The target is a DUF1858 domain-containing protein from Leptolinea. Its site is a methionine-rich patch of helices and loops, with a few polar and charged residues alongside. The binder is an antibody Fv.

Target sequence: MAFTLDTMIGTILDDPKAKEIIEQYTPRAYSDPMVGMIRGMTINNVLAMPQAALMGINREKAEKLLAELNSRMG

Starting design: VH: QVQLVQSGAEVKKPGASVKVSCKASGYTFKSHLMNWVRQAPGQGLEWMGWIAPLYGVANYAQKVQGRVTMTADTSTSTAYMDLRSLRSDDTAVYYCARENDPRGTGYSNALDVWGQGTTVTVSS VL: DIVMTQTPLSLSVTPGQPASISCKSSQSLVTGSGKLKLYWYLQKPGQPPQLLIYEGSNRASGVPDRFSGSGSGTDFTLKISRVEAEDVGIYYCMQSLQHPLTFGQGTKVEIK

Modelled complex:
């Protein structure tokens, strides 16, 4: 199943193939204790946060990551 | 002891608004999504949305989008659900429910602790 | 939306006998990690729902071992090996794979 901007972040993070890829970009995604709450959110939820720009998150980066995840995972 | 305590029953007329509170204790309030679920008389459970207290971001079910606002006050560990433009089919018991992230091979998205429920009656 | 369909909608059981409740989802609830995003709740008369089973088969804290969950992909089952009077209520399955979170219609379990 392909990941979208509406896929729960926890589902993406728990995928073993996605983990291999995501750890290359941001190992903190798996070690930061505050990620627990984000796991019940979607990327679209995060992009709507006023804090998104301060966290370095934008739609272009998110879409590039999803495209890479989907292409490398089949 | 984790506990969610909700505000008391409300009787409203169509077109009015209602704001239900949910006070949390016994855990780190800001670190868990707070979900709202309602149950019309004799009916099943219907998810309405959640609030992420740490970030102030909410996600709403499409059926109530535009009529609902969910907020959280981290200083008082209290979540709120404000439903506007009430209709008779909004008559229901409204529950807050904590979303948990249990240990193991990830987290579970379970609604593991529920408030006692708040009855909202909308009658003409 | 993922549609959750429970059968039966009502179940009348003699105390001490087993009960079985089916839940079927309109699409697979299995993640890439193999987790089942399927949950069971019991709502006893006059009470809020309470979590029984998370991620398909794991019992929540304090839930007796007479309750067991099983299933694959789209077909899930809650079993009660020996129904007791305190098990009366309405049982709901829920999926937490995607928003909106959706519940089955409920299965009312009562004692004969």

Residues are numbered sequentially along each chain, not by an antibody convention. All structures and outcomes described here are computed predictions, plausible but untested by experiment.

In the starting design, VH Leu33, Trp50, Leu54, Tyr55 and Val57 together covered target Met34, Met37, Ile38, Gly40, Met41 and Met49. VH Trp50 and Asn59 met target Asn45, and VH Tyr107 lay against target Arg39. VL Thr31, Ser33 and His99 rested on target Thr11, Asp14 and Met8, respectively.

The first variant changed VL lysine 35 to asparagine, glutamate 55 to tyrosine, serine 96 to valine and histidine 99 to tyrosine. Predicted binding improved. VL Tyr99 kept the histidine's contact with target Met8, reached Thr42 and hydrogen-bonded to the Gly40 backbone, as a longer ring bearing a hydroxyl can. Removing VL Lys35 sacrificed a salt bridge to target Asp14 but took a positive charge away from target Arg39. VL position 55 remained out of contact, and position 96 marginal. Elsewhere, VH Tyr55 gained target Met41 and VH Pro102 gained target Arg39. No mutation could be credited alone, and all four were carried forward.

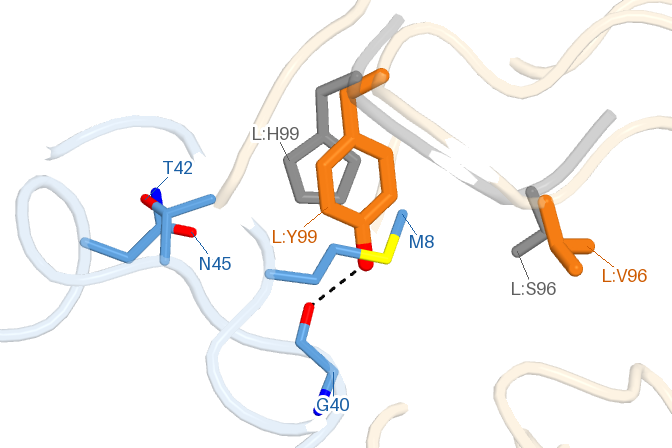
VL histidine 99 to tyrosine and serine 96 to valine, with old side chains in gray, new ones in orange, and target Met8, Gly40, Thr42 and Asn45 in blue. Dashes in these pictures mark polar contacts in a single prediction; the description keeps to bonds found in a majority of the models.

Mutating VH asparagine 59 to isoleucine greatly reduced predicted binding. The asparagine had only grazed target Asn45, yet the variant had no reliably modelled pose. A branched, nonpolar side chain may fit poorly beside that amide, though so light a contact hardly explains the size of the loss.

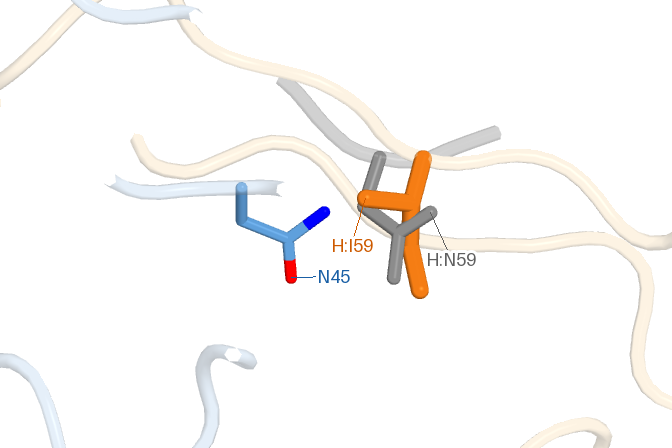
VH asparagine 59 to isoleucine, with target Asn45.

With VL serine 33 changed to tyrosine, predicted affinity decreased. The serine had sat against target Asp14, whereas the tyrosine only brushed Asp15, and VH Val57 lost a contact with target Ala48. A small side chain seemed to suit this acidic edge better.

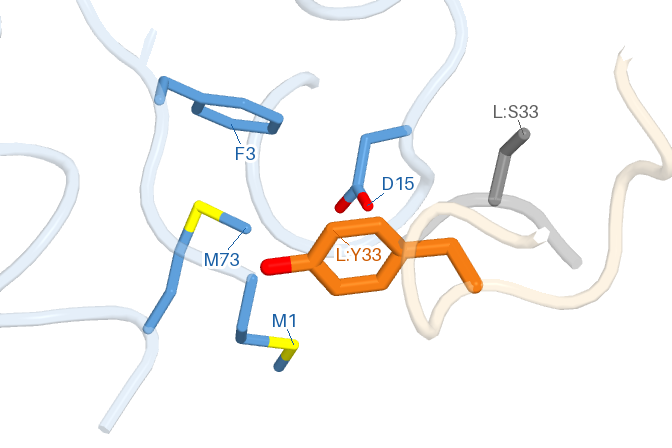
VL serine 33 to tyrosine near target Asp15 and Met73, with the old binder laid onto the new pose.

The next variant combined VH leucine 33 to arginine, proline 102 to leucine and arginine 103 to lysine with VL tyrosine 99 to asparagine. It was predicted to bind far worse, and no dependable complex emerged. The original VH residues had contacted the target from Asp32 to Gly40, including a hydrogen bond from VH Arg103 to the target Asp32 backbone. Asparagine was also probably too short to replace the tyrosine's bond to target Gly40.

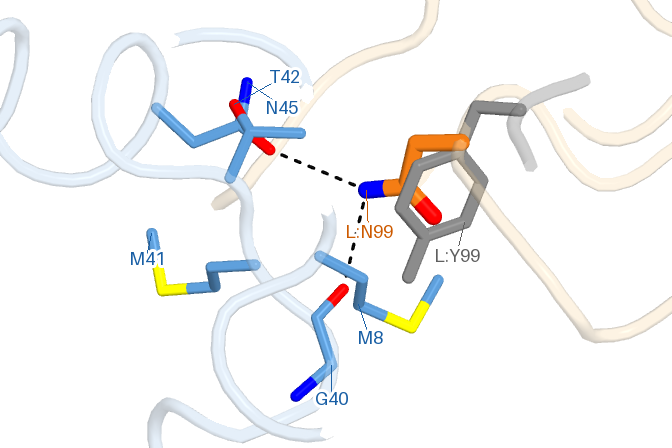
VL tyrosine 99 to asparagine, with target Met8, Gly40 and Thr42.

Changing VH alanine 52, aspartate 101 and asparagine 109 to tyrosine, along with VH arginine 103 to leucine, sent computed binding sharply down. The pose was uncertain. Three large rings may have crowded positions that had only skimmed the target, while leucine lacked the arginine's hydrogen-bonding side chain.

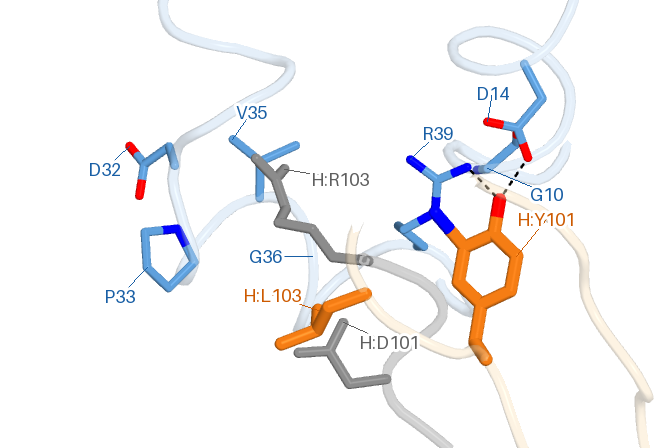
VH arginine 103 to leucine and aspartate 101 to tyrosine, with target Asp32, Pro33 and Gly36.

The mutation of VH alanine 58 to glycine was favored by the calculation and joined the best design so far. Neither residue made steady contact with the target, so the contacts did not explain the gain. Glycine may have eased the backbone between VH Val57 and Asn59.

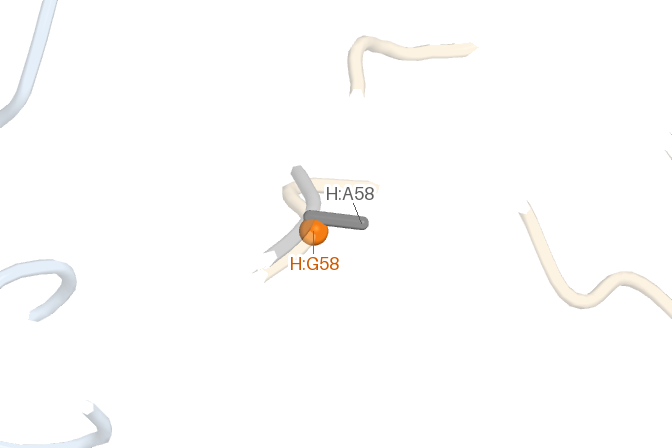
VH alanine 58 to glycine, with no target residue close enough to be drawn.

When VH serine 31 was changed to asparagine, leucine 33 to glycine, alanine 52 to glycine and leucine 54 to valine, predicted affinity decreased greatly. The binder could not be placed with confidence. The last three positions had all pressed against target Met37, and shrinking them probably stripped away its nonpolar cover.

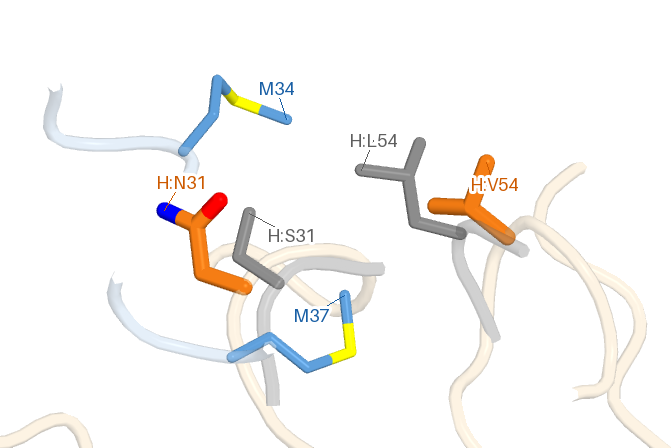
VH leucine 54 to valine and serine 31 to asparagine near target Met34 and Met37, with the variant laid onto the earlier pose.

Another variant took VH serine 31 to phenylalanine, leucine 33 to asparagine, tryptophan 50 to tyrosine and glutamate 99 to threonine. Predicted binding was much reduced, with no trustworthy structure. VH Trp50 had spanned target Met41 and Asn45. A smaller ring there, together with a polar residue facing target Met37, plausibly weakened the hydrophobic center.

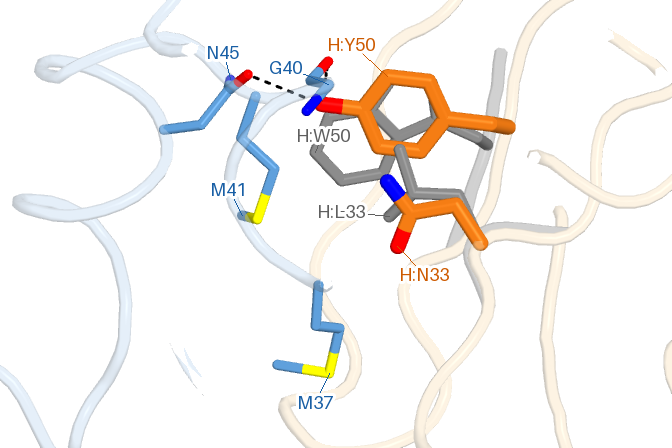
VH tryptophan 50 to tyrosine and leucine 33 to asparagine, with target Met37, Gly40, Met41 and Asn45.

The combination of VH leucine 33 to valine and leucine 54 to asparagine with VL glycine 32 to leucine and tyrosine 99 to phenylalanine was strongly disfavored by the calculation. Its geometry was unresolved. Both leucines on target Met37 were gone, as was the hydroxyl able to bond to target Gly40, and either loss could have contributed.

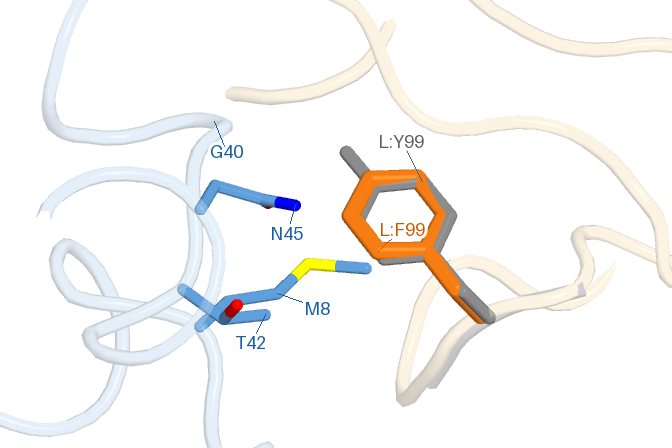
VL tyrosine 99 to phenylalanine near target Met8, Gly40 and Thr42, with the variant laid onto the earlier pose.

Next came VH leucine 33 to phenylalanine and tyrosine 107 to threonine, with VL threonine 31 to glutamine and tyrosine 99 to isoleucine. Computed binding went far down, and the pose was again unreliable. Every replaced residue had been in contact, including VH Tyr107 with target Gly36 and VL Thr31 with target Thr11, so the new shapes may have spoiled the fit in several places.

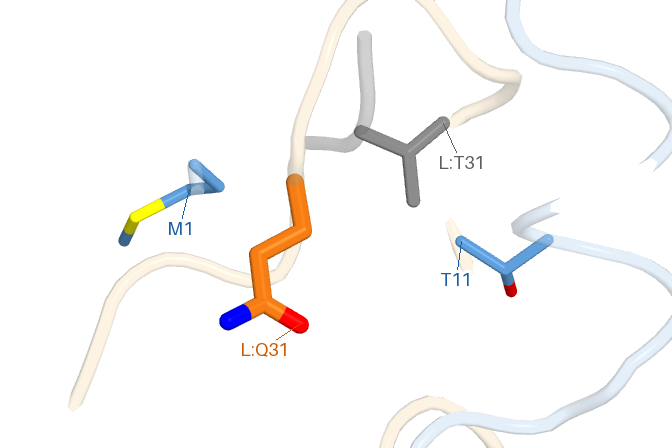
VL threonine 31 to glutamine near target Met1 and Thr11, with the variant laid onto the earlier pose.

A variant carrying VH glycine 106 to leucine and tyrosine 107 to lysine, plus VL leucine 97 to phenylalanine and leucine 101 to tyrosine, was predicted to bind much worse. No convincing complex was obtained. Apart from VH Tyr107, the old residues had made little or no contact. Added bulk, or a positive charge near target Arg39, might have been responsible.

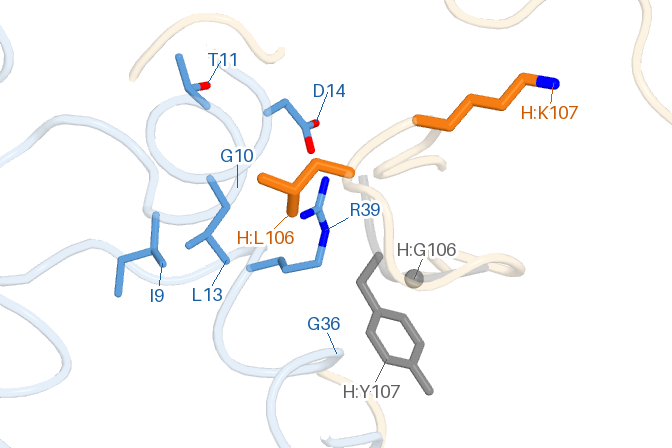
VH glycine 106 to leucine and tyrosine 107 to lysine near target Gly36 and Arg39, with the variant laid onto the earlier pose.

Changing VH tyrosine 55 to phenylalanine reduced predicted binding. The ring kept target Ile38, Met41 and Met49 but left Met37. Although VL Ser33 gained a backbone hydrogen bond to target Asp15, packing on target Thr11, Asn45 and Ala48 was lost, suggesting a looser fit overall.

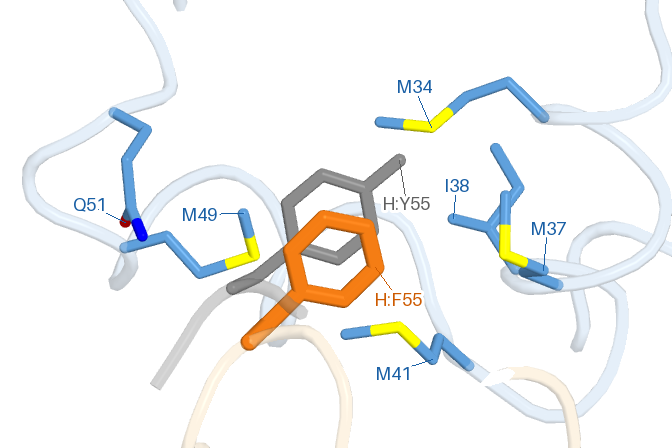
VH tyrosine 55 to phenylalanine, with target Met37, Ile38, Met41 and Met49.

With VH histidine 32, leucine 33 and tyrosine 107 all changed to arginine, and VH asparagine 109 to glutamine, predicted affinity decreased steeply. VH Arg33 hydrogen-bonded to the target Gly40 backbone but gave up Met37, and VH Gln109 settled against target Met8. The other new arginines found no steady partner, and contacts with target Thr11 and Ala48 disappeared. The gains apparently could not offset lost packing and added charge beside a nonpolar surface.

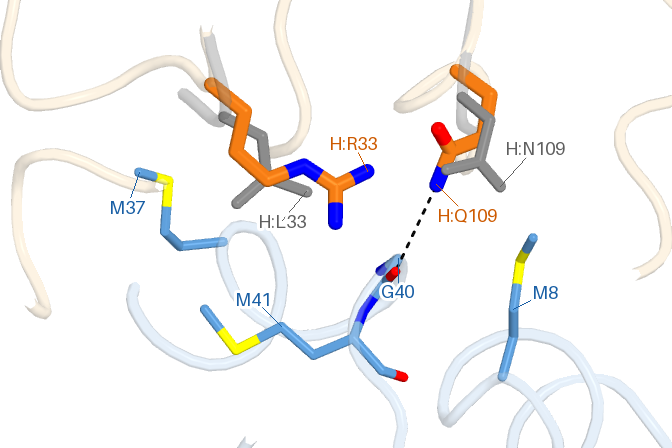
VH leucine 33 to arginine and asparagine 109 to glutamine, with target Met8, Met37, Gly40 and Met41.

Mutating VL lysine 37 to glutamine brought computed binding down. The glutamine hydrogen-bonded to target Thr11, which the lysine had only grazed, and VL Ser33 and Asn35 gained hydrogen bonds to target Asp15 and Asp14. However, VH Tyr55, Val57 and Asn59 lost target Met41, Ala48 and Asn45, respectively. That packing seemed to matter more than the new polar contacts.

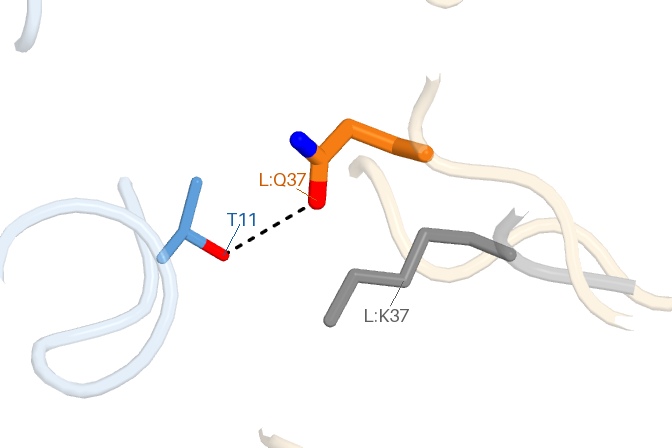
VL lysine 37 to glutamine, with target Thr11.

A further variant joined VH asparagine 59 to aspartate and tyrosine 107 to leucine with VL glutamine 98 to arginine and tyrosine 99 to histidine. Predicted binding was greatly reduced, and the pose was left in doubt. Restoring histidine probably forfeited the contacts with target Gly40 and Thr42, while aspartate put a charge where a neutral amide had met target Asn45.

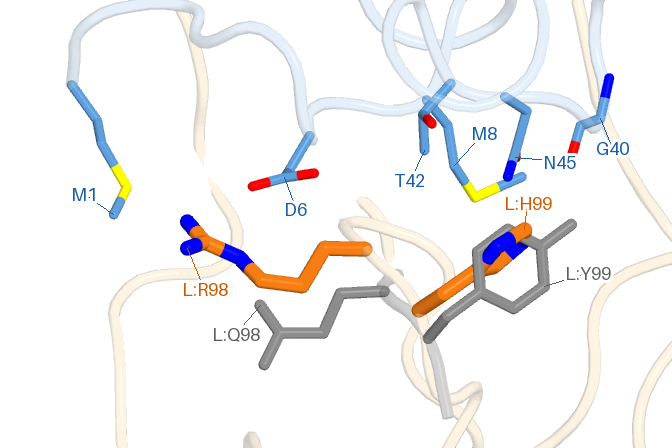
VL tyrosine 99 to histidine and glutamine 98 to arginine, with target Met8, Gly40 and Thr42.

When VH tyrosine 55 to phenylalanine was combined with VH glutamate 99 to serine, VH glycine 104 to tyrosine and VL leucine 101 to phenylalanine, predicted affinity increased. VL Phe101 lay against target Met8, which the leucine had scarcely reached; aromatic rings pair well with methionine's polarizable sulfur. VH Phe55 exchanged target Met37 for Met34. VH Leu33 left target Met37 and Gly40, while VH Arg103 gained target Gly36 and Met37. VH Ser99 and Tyr104 made no steady contact. Because VH Phe55 alone had been disfavored, the gain presumably depended on one or more of its companions. This became the best design so far.

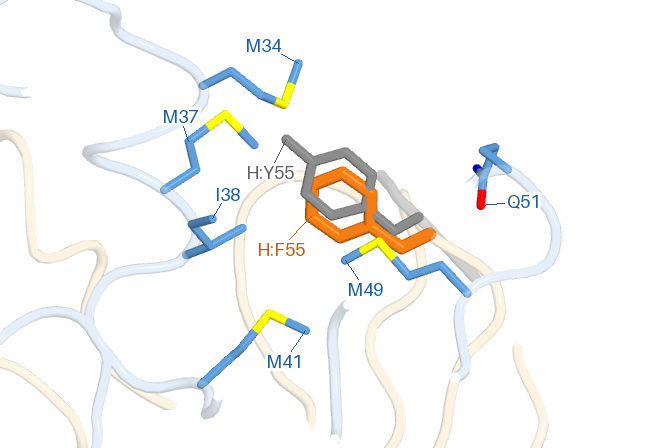
VH tyrosine 55 to phenylalanine, with target Met34, Ile38, Met41 and Met49.

Changing VH asparagine 59 to tryptophan, with VL serine 33 to tyrosine, valine 96 to asparagine and phenylalanine 101 to isoleucine, was heavily disfavored by the calculation. The binder shifted, and VL Tyr33 traded target Asp14 for hydrogen bonds and packing around Asp15, Pro16, Lys17 and Met73. VH Trp59 still met target Asn45, but VL Ile101 lost target Met8, VH Val57 lost target Ala48, and VH Arg103 lost target Pro33 and Gly36. The new peripheral contacts may have drawn the binder from a better position.

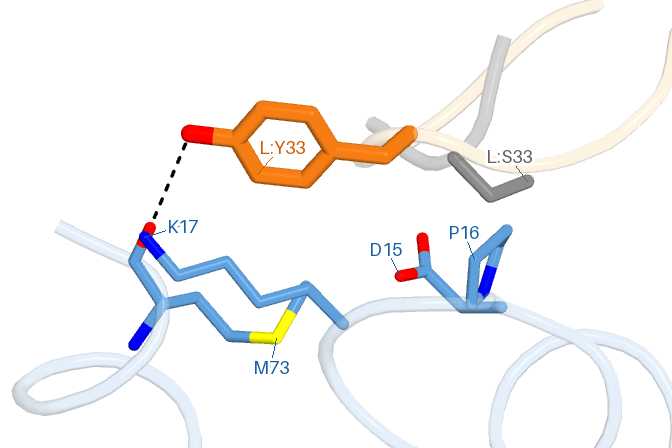
VL serine 33 to tyrosine near target Asp15, Pro16, Lys17 and Met73, with the old binder laid onto the new pose.

The best design overall therefore carried VH Phe55, Gly58, Ser99 and Tyr104, and VL Asn35, Tyr55, Val96, Tyr99 and Phe101. It was predicted to bind far better than the starting design, with a confidently modelled interface.

Final design: VH: QVQLVQSGAEVKKPGASVKVSCKASGYTFKSHLMNWVRQAPGQGLEWMGWIAPLFGVGNYAQKVQGRVTMTADTSTSTAYMDLRSLRSDDTAVYYCARSNDPRYTGYSNALDVWGQGTTVTVSS VL: DIVMTQTPLSLSVTPGQPASISCKSSQSLVTGSGNLKLYWYLQKPGQPPQLLIYYGSNRASGVPDRFSGSGSGTDFTLKISRVEAEDVGIYYCMQVLQYPFTFGQGTKVEIK

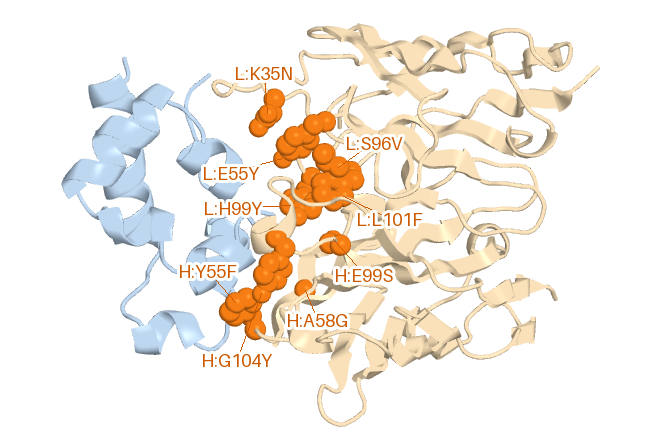
The final complex, with the target in pale blue, the binder in pale orange and side chains that differ from the start as orange spheres.

The predictions favor a binder that covers this target's methionines with aromatic and aliphatic side chains. VH Leu33 and Trp50 cover target Met41, VH Leu54 covers target Met37, and VH Phe55 and Val57 share target Met49, with the ring also reaching Met34 and Ile38. VL Tyr99 and Phe101 meet target Met8, and the tyrosine also bonds to the Gly40 backbone. VH Pro102 and Arg103 line the target between Pro33 and Arg39. At the edges, small neutral polar residues are favored: VH Asn59 at target Asn45, and VL Thr31 and Ser33 at target Thr11 and Asp14. Glycine is preferred to alanine at VH position 58.

The predictions argue against isoleucine at VH position 59, tyrosine at VL position 33, and peripheral hydrogen bonds gained at the cost of packing. They also favor keeping VH Leu33, VH Tyr107 and VL Tyr99: every variant that replaced one was predicted to bind far worse, although always alongside other mutations.